# A nanobody for aminodeoxychorismate/anthranilate synthase component II

The target is aminodeoxychorismate/anthranilate synthase component II from Schleiferiaceae.

Target sequence: MKLLLLDNYDSFTYNLWNYLKMCDVDVEVAYNDQVVVDKIGQYSGIVLSPGPGIPSEAGALMDVISKWAGKRPILGICLGHQAIAEAFGGHLRKLPMPYHGVAHKITFKNIPIFQEIEMPTEVGLYHSWAIESVPSIVEVVAENSENIPMAIYSEHLHLTGLQFHPESIMTTYGLKMIQNWINSL

Starting nanobody, numbered sequentially along the chain: EVQLAESGGGLVEPGGSLRLSCAASGRTISDVNMGWGRQAPGKQRELVATIIRGVIIYYVDSVKGRFTISRDNAKNTVYLQMNSLKPEDTAVYYCNAEEVLRLGLTEESWGQGTQVTVSS

Predicted starting complex, target first:
Amino acid sequence: MKLLLLDNYDSFTYNLWNYLKMCDVDVEVAYNDQVVVDKIGQYSGIVLSPGPGIPSEAGALMDVISKWAGKRPILGICLGHQAIAEAFGGHLRKLPMPYHGVAHKITFKNIPIFQEIEMPTEVGLYHSWAIESVPSIVEVVAENSENIPMAIYSEHLHLTGLQFHPESIMTTYGLKMIQNWINSL
Amino acid sequence: EVQLAESGGGLVEPGGSLRLSCAASGRTISDVNMGWGRQAPGKQRELVATIIRGVIIYYVDSVKGRFTISRDNAKNTVYLQMNSLKPEDTAVYYCNAEEVLRLGLTEESWGQGTQVTVSS
Repeated sequence: MKLLLLDNYDSFTYNLWNYLKMCDVDVEVAYNDQVVVDKIGQYSGIVLSPGPGIPSEAGALMDVISKWAGKRPILGICLGHQAIAEAFGGHLRKLPMPYHGVAHKITFKNIPIFQEIEMPTEVGLYHSWAIESVPSIVEVVAENSENIPMAIYSEHLHLTGLQFHPESIMTTYGLKMIQNWINSL
Repeated sequence: EVQLAESGGGLVEPGGSLRLSCAASGRTISDVNMGWGRQAPGKQRELVATIIRGVIIYYVDSVKGRFTISRDNAKNTVYLQMNSLKPEDTAVYYCNAEEVLRLGLTEESWGQGTQVTVSS
């Protein structure tokens, strides 16, 4: 099993990469402006890293989703989660007060990435944008106490998005979530 | 608001083929999520195929490999090519458009339907 980690120039990429490697998978890293989109079919799955800014400005991020959603499993983290929503016609909104390294509790639906995880669970938040709306084929499956979407899921398309950072030390079961996603491949 | 008009239904023998068309107006089909649903007698409507933003395609398992959804942006039209038809495909087929709006809202439109009957 070989995964692509699409790096959106994120300061946490090493931590995310390390969590993936701890799950005994082969991982290749490519920057969003250096990846060869047509060759991504060689990977068993795609992880979309966090990153600065908005999805439309993140190199090939939107092109990767448009070409490979429904054809390869995708896990999107923070910016990557937001990019999935926008690729499917959803909308983002800017939060009135951004989250700068805070822990929040979330509740969630029973989907593979959350298996054997106590609810509520603490997660690390580092974002200024949140999903406002998504189409029906993609489901909001987790929220914080302010009803801000924290995860999206489509079983049919093998899509999972997390607004929070599983690689953050504030995310108590982050490694378990990554292992769960890999086991669902 | 989008308006949808389906055509191409009919009676066909098992193993046969039909091509359904859905002409859209009021919105450009590449700006919304388009799809096909079907409703057999006495059953709930089920999703059959979806083309999301003109690019991302999903099929329900019972039609994978037999049905193909496609679009022609110049005609603002979505198609469903149905091959290797089976009696269990007998249903009224409905075209669907879904627009994702602001403030957590979605807007969904369905056509009037076209009958597909598969029998010997």

All structures and binding effects here are computed predictions, not experimental findings.

## CDR3 and its neighboring loops

Q: What happens when the nanobody changes from R to Y at position 102, in CDR3?

A: The mutation is expected to hurt, so the starting design remains the parent. R102 forms a salt bridge with target E132 and hydrogen-bonds to the target's L92 backbone. Tyrosine keeps only the packing against target H91, suggesting that the long, positive side chain matters.

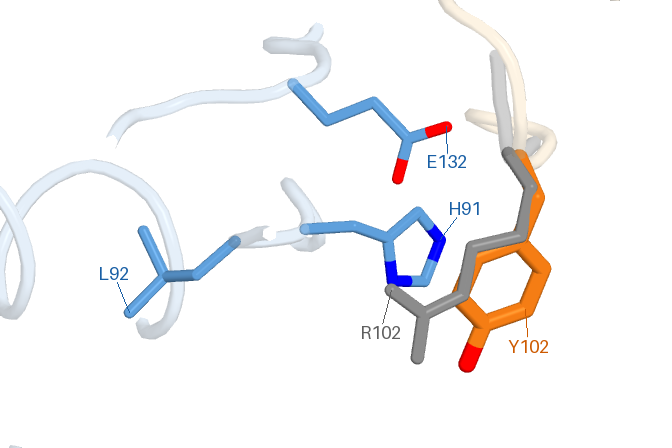
R to Y at position 102 near target H91, L92 and E132, with the old side chain gray, the new one orange and target residues blue. Dashes in these pictures mark polar contacts in a single prediction; a bond that most other predictions lack is treated as absent in the text.

Q: What about D to G at position 31, N to P at 33, R to G at 53 and L to R at 103?

A: The predicted effect is strongly negative, and the parent stays. In the parent, N33 hydrogen-bonds to the target's F88 backbone, R53 rests on target F88 and G89, and L103's backbone bonds to target E132; D31 has no steady contact. The variant cannot be placed reliably, and no single mutation can be blamed.

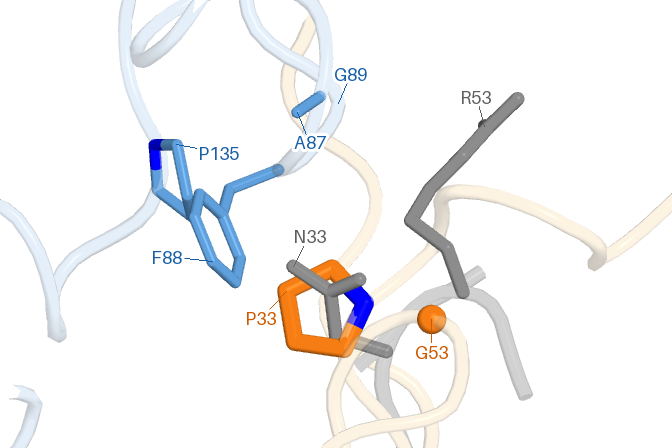
R to G at position 53 and N to P at 33, near target F88, G89 and P135.

Q: How does R to F at position 53 fare with L to Q at 101?

A: The pair is predicted to destabilize the complex severely and is dropped. It alters CDR2's packing residue at target F88 and G89, and a CDR3 residue whose backbone bonds to target S133. With no dependable pose, the cause is unclear.

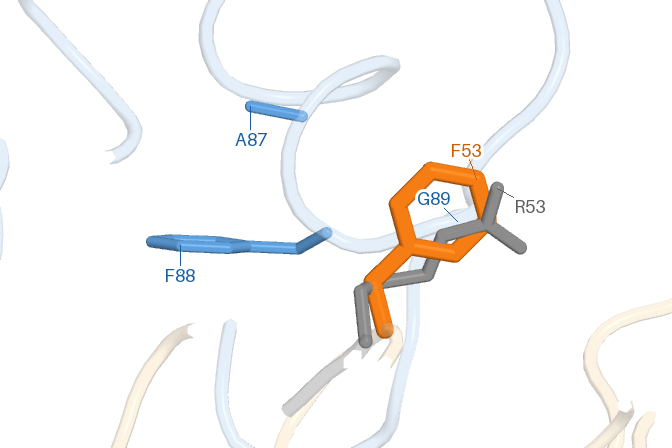
R to F at position 53, near target A87, F88 and G89.

Q: And Y to E at position 58 with R to G at 102?

A: This is a much poorer predicted binder, with an uncertain pose, so the parent stands. CDR2's Y58 lies against target I137, H156 and L157 and hydrogen-bonds to H156. Glutamate may suit that partly nonpolar patch badly, while glycine cannot supply R102's salt bridge.

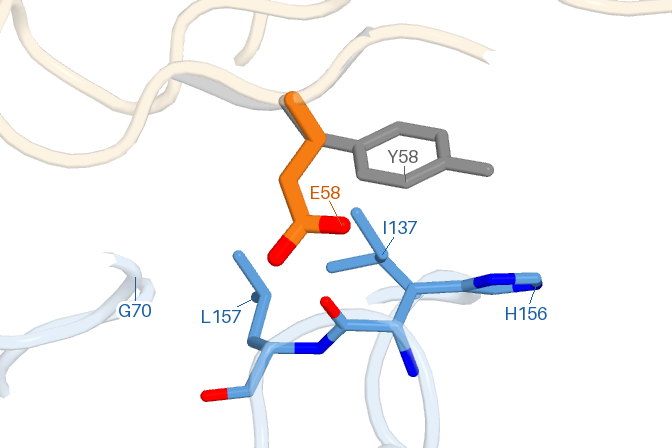
Y to E at position 58, laid onto the parent's pose near target I137, H156 and L157.

Q: What follows from I to P at position 56, Y to Q at 58, V to I at 100 and L to T at 103?

A: This step is predicted to impair binding greatly and is discarded. The parent's I56 touches target S66, A69 and F88, while V100 nestles among target G89, G90 and S133 to P135. Both packing sites change along with Y58 and L103, and no convincing pose emerges to separate their effects.

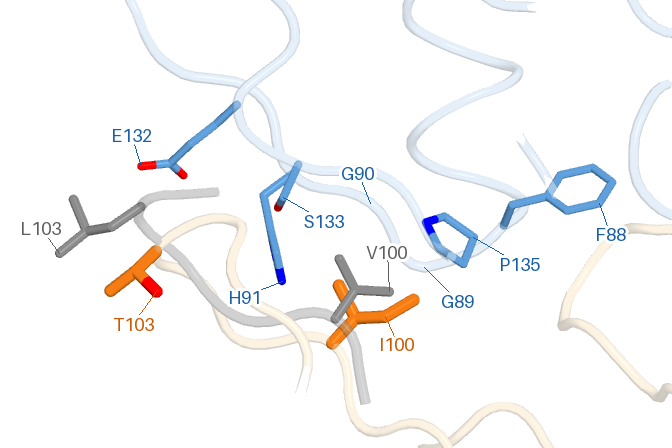
V to I at position 100 and L to T at 103, laid onto the parent's pose near target G89, H91, E132 and P135.

Q: What does R to I at position 102 do alone?

A: It is expected to hurt badly and is not kept. Isoleucine only grazes target H91 and E132, losing arginine's salt bridge and hydrogen bond. Tyrosine's smaller predicted penalty may reflect its retained packing on H91.

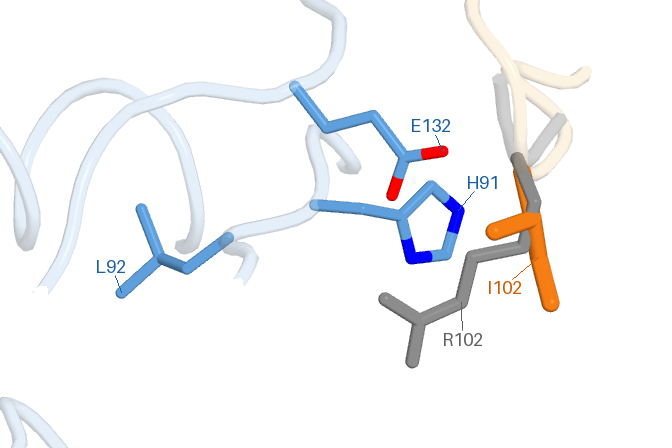
R to I at position 102, near target H91, L92 and E132.

Q: How about Y to R at position 58?

A: The predicted effect is sharply negative, leaving the parent in place. No reliable pose is found. A flexible, charged chain probably substitutes poorly for the ring beside target I137 and L157.

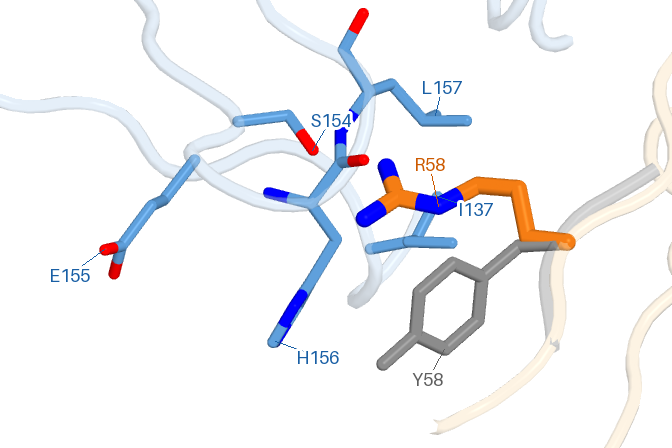
Y to R at position 58, laid onto the parent's pose near target I137, H156 and L157.

Q: What comes of E to Q at position 98 with R to N at 102?

A: The pair is predicted to destabilize the complex greatly and is set aside. CDR3's E98 touches target P135 and hydrogen-bonds to both the side chain and backbone of target S136. Neutral amides may weaken these bonds and cannot replace R102's salt bridge, but the pose is too uncertain to check.

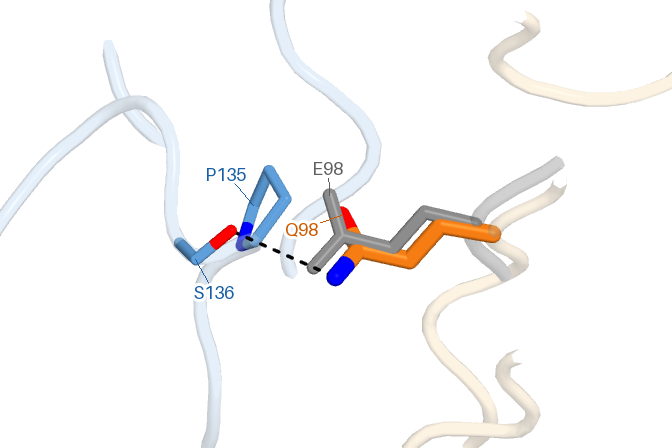
E to Q at position 98, near target P135 and S136.

Q: And R to I at position 53 with L to V at 103?

A: The variant is a far poorer predicted binder, so the parent stays. Its placement is unreliable. L103 binds target E132 through its backbone, which valine also has, so the old contacts offer no clear explanation.

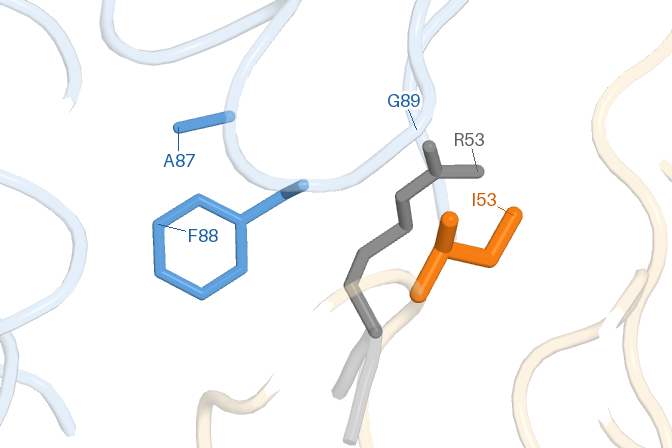
R to I at position 53, near target A87, F88 and G89.

## Around target F88, P135 and H156

Q: What does Y to N at position 58 do?

A: It is predicted to impair binding heavily and is dropped. Asparagine still hydrogen-bonds to target H156 and touches L157, and the nanobody's Y59 backbone gains a bond to H156. However, packing on target I137 and H156 disappears, and R53 leaves target F88. Hydrogen bonding alone apparently cannot replace the ring.

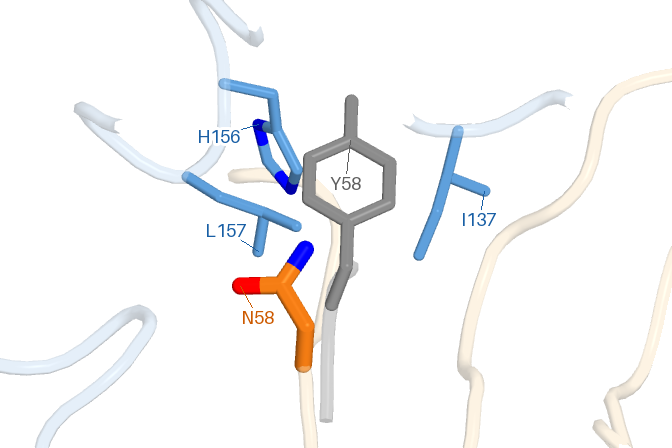
Y to N at position 58, near target I137, H156 and L157.

Q: What about N to V at position 33, V to S at 55, L to R at 101 and L to G at 103?

A: Together they are expected to help, and this variant becomes the parent. In CDR1, V33 trades a hydrogen bond to target F88 for nonpolar packing on target P135. The nanobody's T50 now touches target I137, and R53 bonds to the target's E86 backbone. G103 keeps the backbone bond to target E132. These gains may outweigh the looser contacts of S55, R101 and V100, though no mutation earns individual credit.

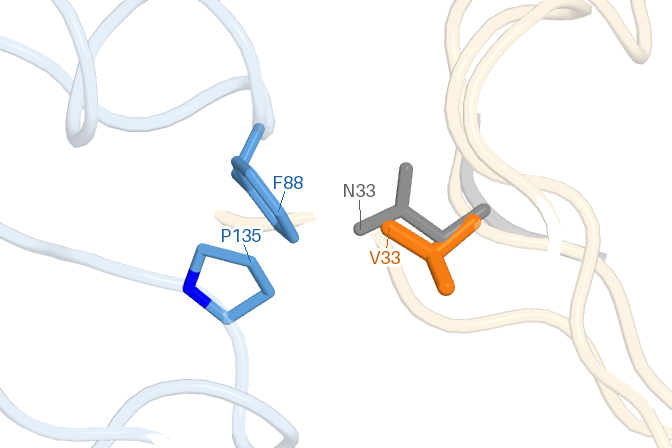
N to V at position 33, near target F88 and P135.

Q: How does I to V at position 56 fare with Y to F at 58?

A: The predicted effect is strongly negative, and neither is kept. The shorter V56 loses target A69. F58 packs against target I137, H156 and L157 but lacks the hydroxyl that bonds to H156, and R53 loses its bond to target E86. Small gains at the nanobody's L47, V100 and R101 apparently do not compensate.

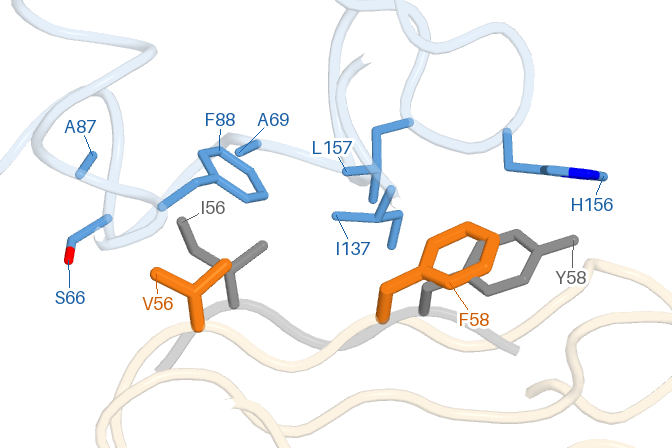
I to V at position 56 and Y to F at 58, near target A69, F88, H156 and L157.

Q: What happens with V to F at position 100 and R to N at 101?

A: The pair is expected to hurt considerably, so the parent stands. R101 only brushes the target, whereas V100 sits against target S133 to P135 and bonds through its backbone to target H91. Phenylalanine may be too bulky there, though no trustworthy pose confirms this.

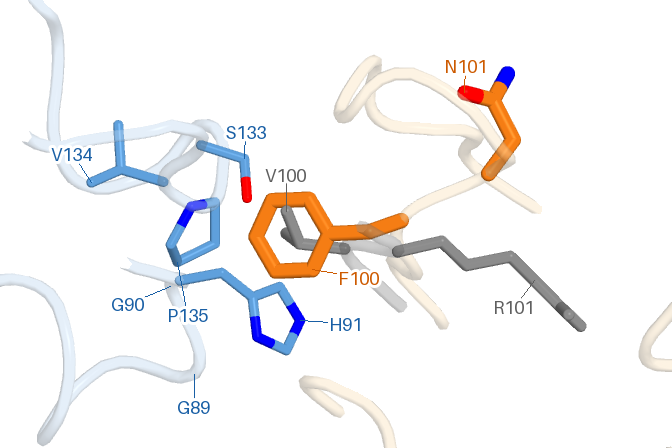
V to F at position 100 and R to N at 101, near target H91, S133 and P135.

Q: And D to G at position 31, R to G at 53, S to D at 55 and R to L at 101?

A: This is a poorer predicted binder and is discarded. L101 restores a backbone bond to target S133, and V100 packs more widely, while positions 31 and 55 still make little or no contact. G53 loses arginine's bond to target E86 and its contact with target G89, a plausible cost.

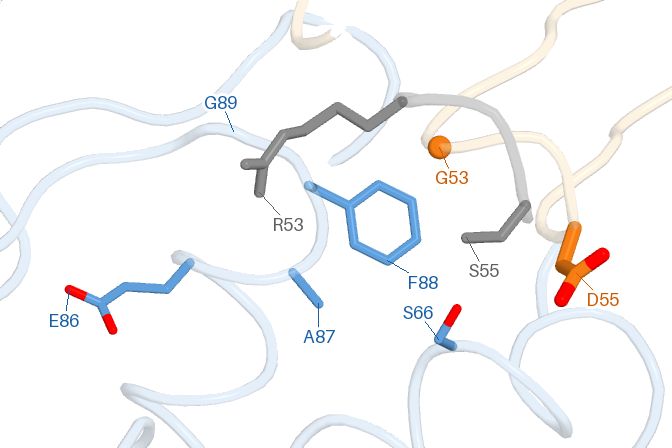
R to G at position 53 and S to D at 55, near target S66, E86 and G89.

## Along the flanks of CDR3 and CDR2

Q: What does T to N at position 106 do?

A: It is predicted to stabilize the complex and joins the parent. Threonine has no steady contact, whereas asparagine's longer-reaching amide hydrogen-bonds to the target's V134 backbone. This may steady CDR3, since V100, R101 and R102 also regain contacts with target G89, S133 and E132, respectively.

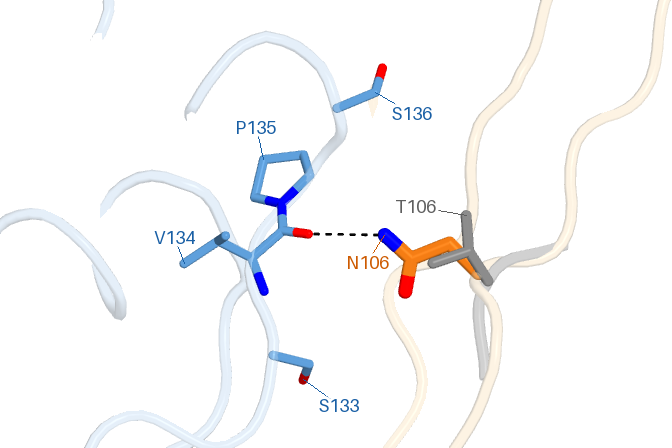
T to N at position 106, near target S133 to S136.

Q: How about V to M at position 33 with Y to L at 58?

A: The pair is predicted to impair binding and is not kept. M33 still touches target P135, but L58 retains only target L157, losing I137 and H156. The nanobody's R53 and I56 also lose packing, so the ring may help position CDR2.

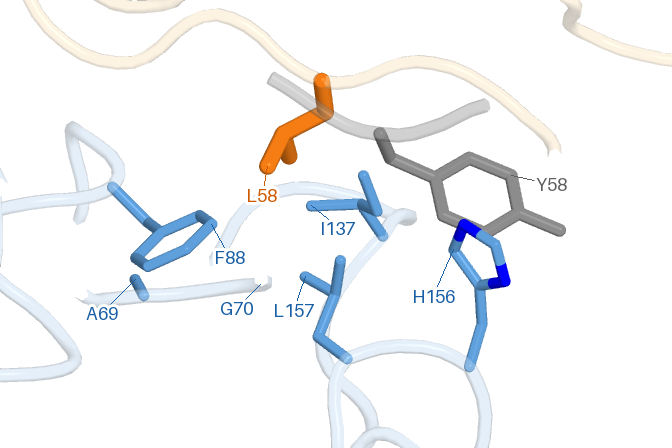
Y to L at position 58, near target I137, H156 and L157.

Q: What follows from G to E at position 54 and E to L at 107?

A: They are predicted to improve binding, and both are kept. Neither position steadily touches the target, before or after, so any benefit is probably indirect. R53 gives up packing on target F88 and G89 but bonds to the target's A87 backbone, and S55 bonds to its S66 backbone, perhaps because CDR2 shifts.

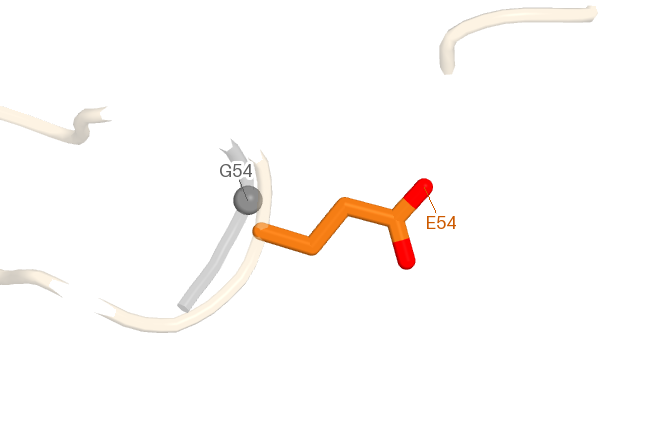
G to E at position 54, with no target residue close enough to be drawn.

## The whole interface

This last variant is the best overall, a far better predicted binder than the start, with a confidently modelled interface.

Final sequence: EVQLAESGGGLVEPGGSLRLSCAASGRTISDVVMGWGRQAPGKQRELVATIIRESIIYYVDSVKGRFTISRDNAKNTVYLQMNSLKPEDTAVYYCNAEEVRRGGLNLESWGQGTQVTVSS

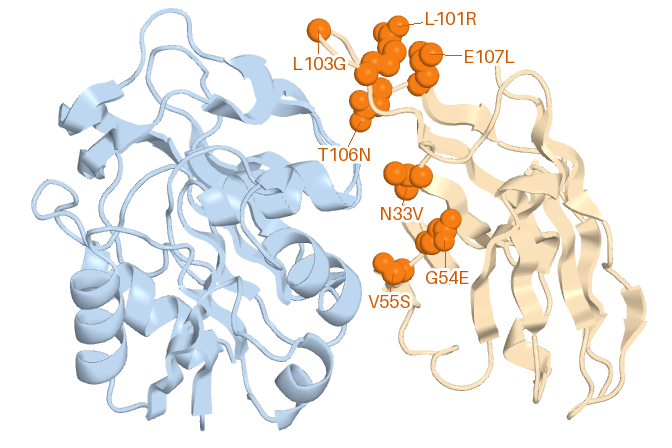
The final complex, with the target pale blue, the nanobody pale orange and side chains that differ from the start as orange spheres.

The predictions favor keeping the nanobody's R102, whose positive charge pairs with target E132, and Y58, whose ring and hydroxyl suit target I137, H156 and L157. In CDR3, they also favor N106's amide at target V134. Less directly, they support a compact V100 and an acidic E98 at target S136, while positions 101 and 103 bind through their backbones.

The preferred design also places nonpolar V33, I52 and I56 against target P135, F88 and A69, with R53 and S55 bonding to target backbone, though none is tested alone. The predictions argue most clearly against replacing R102 or Y58, and more tentatively against adding bulk at position 100, shortening I56 or removing R53.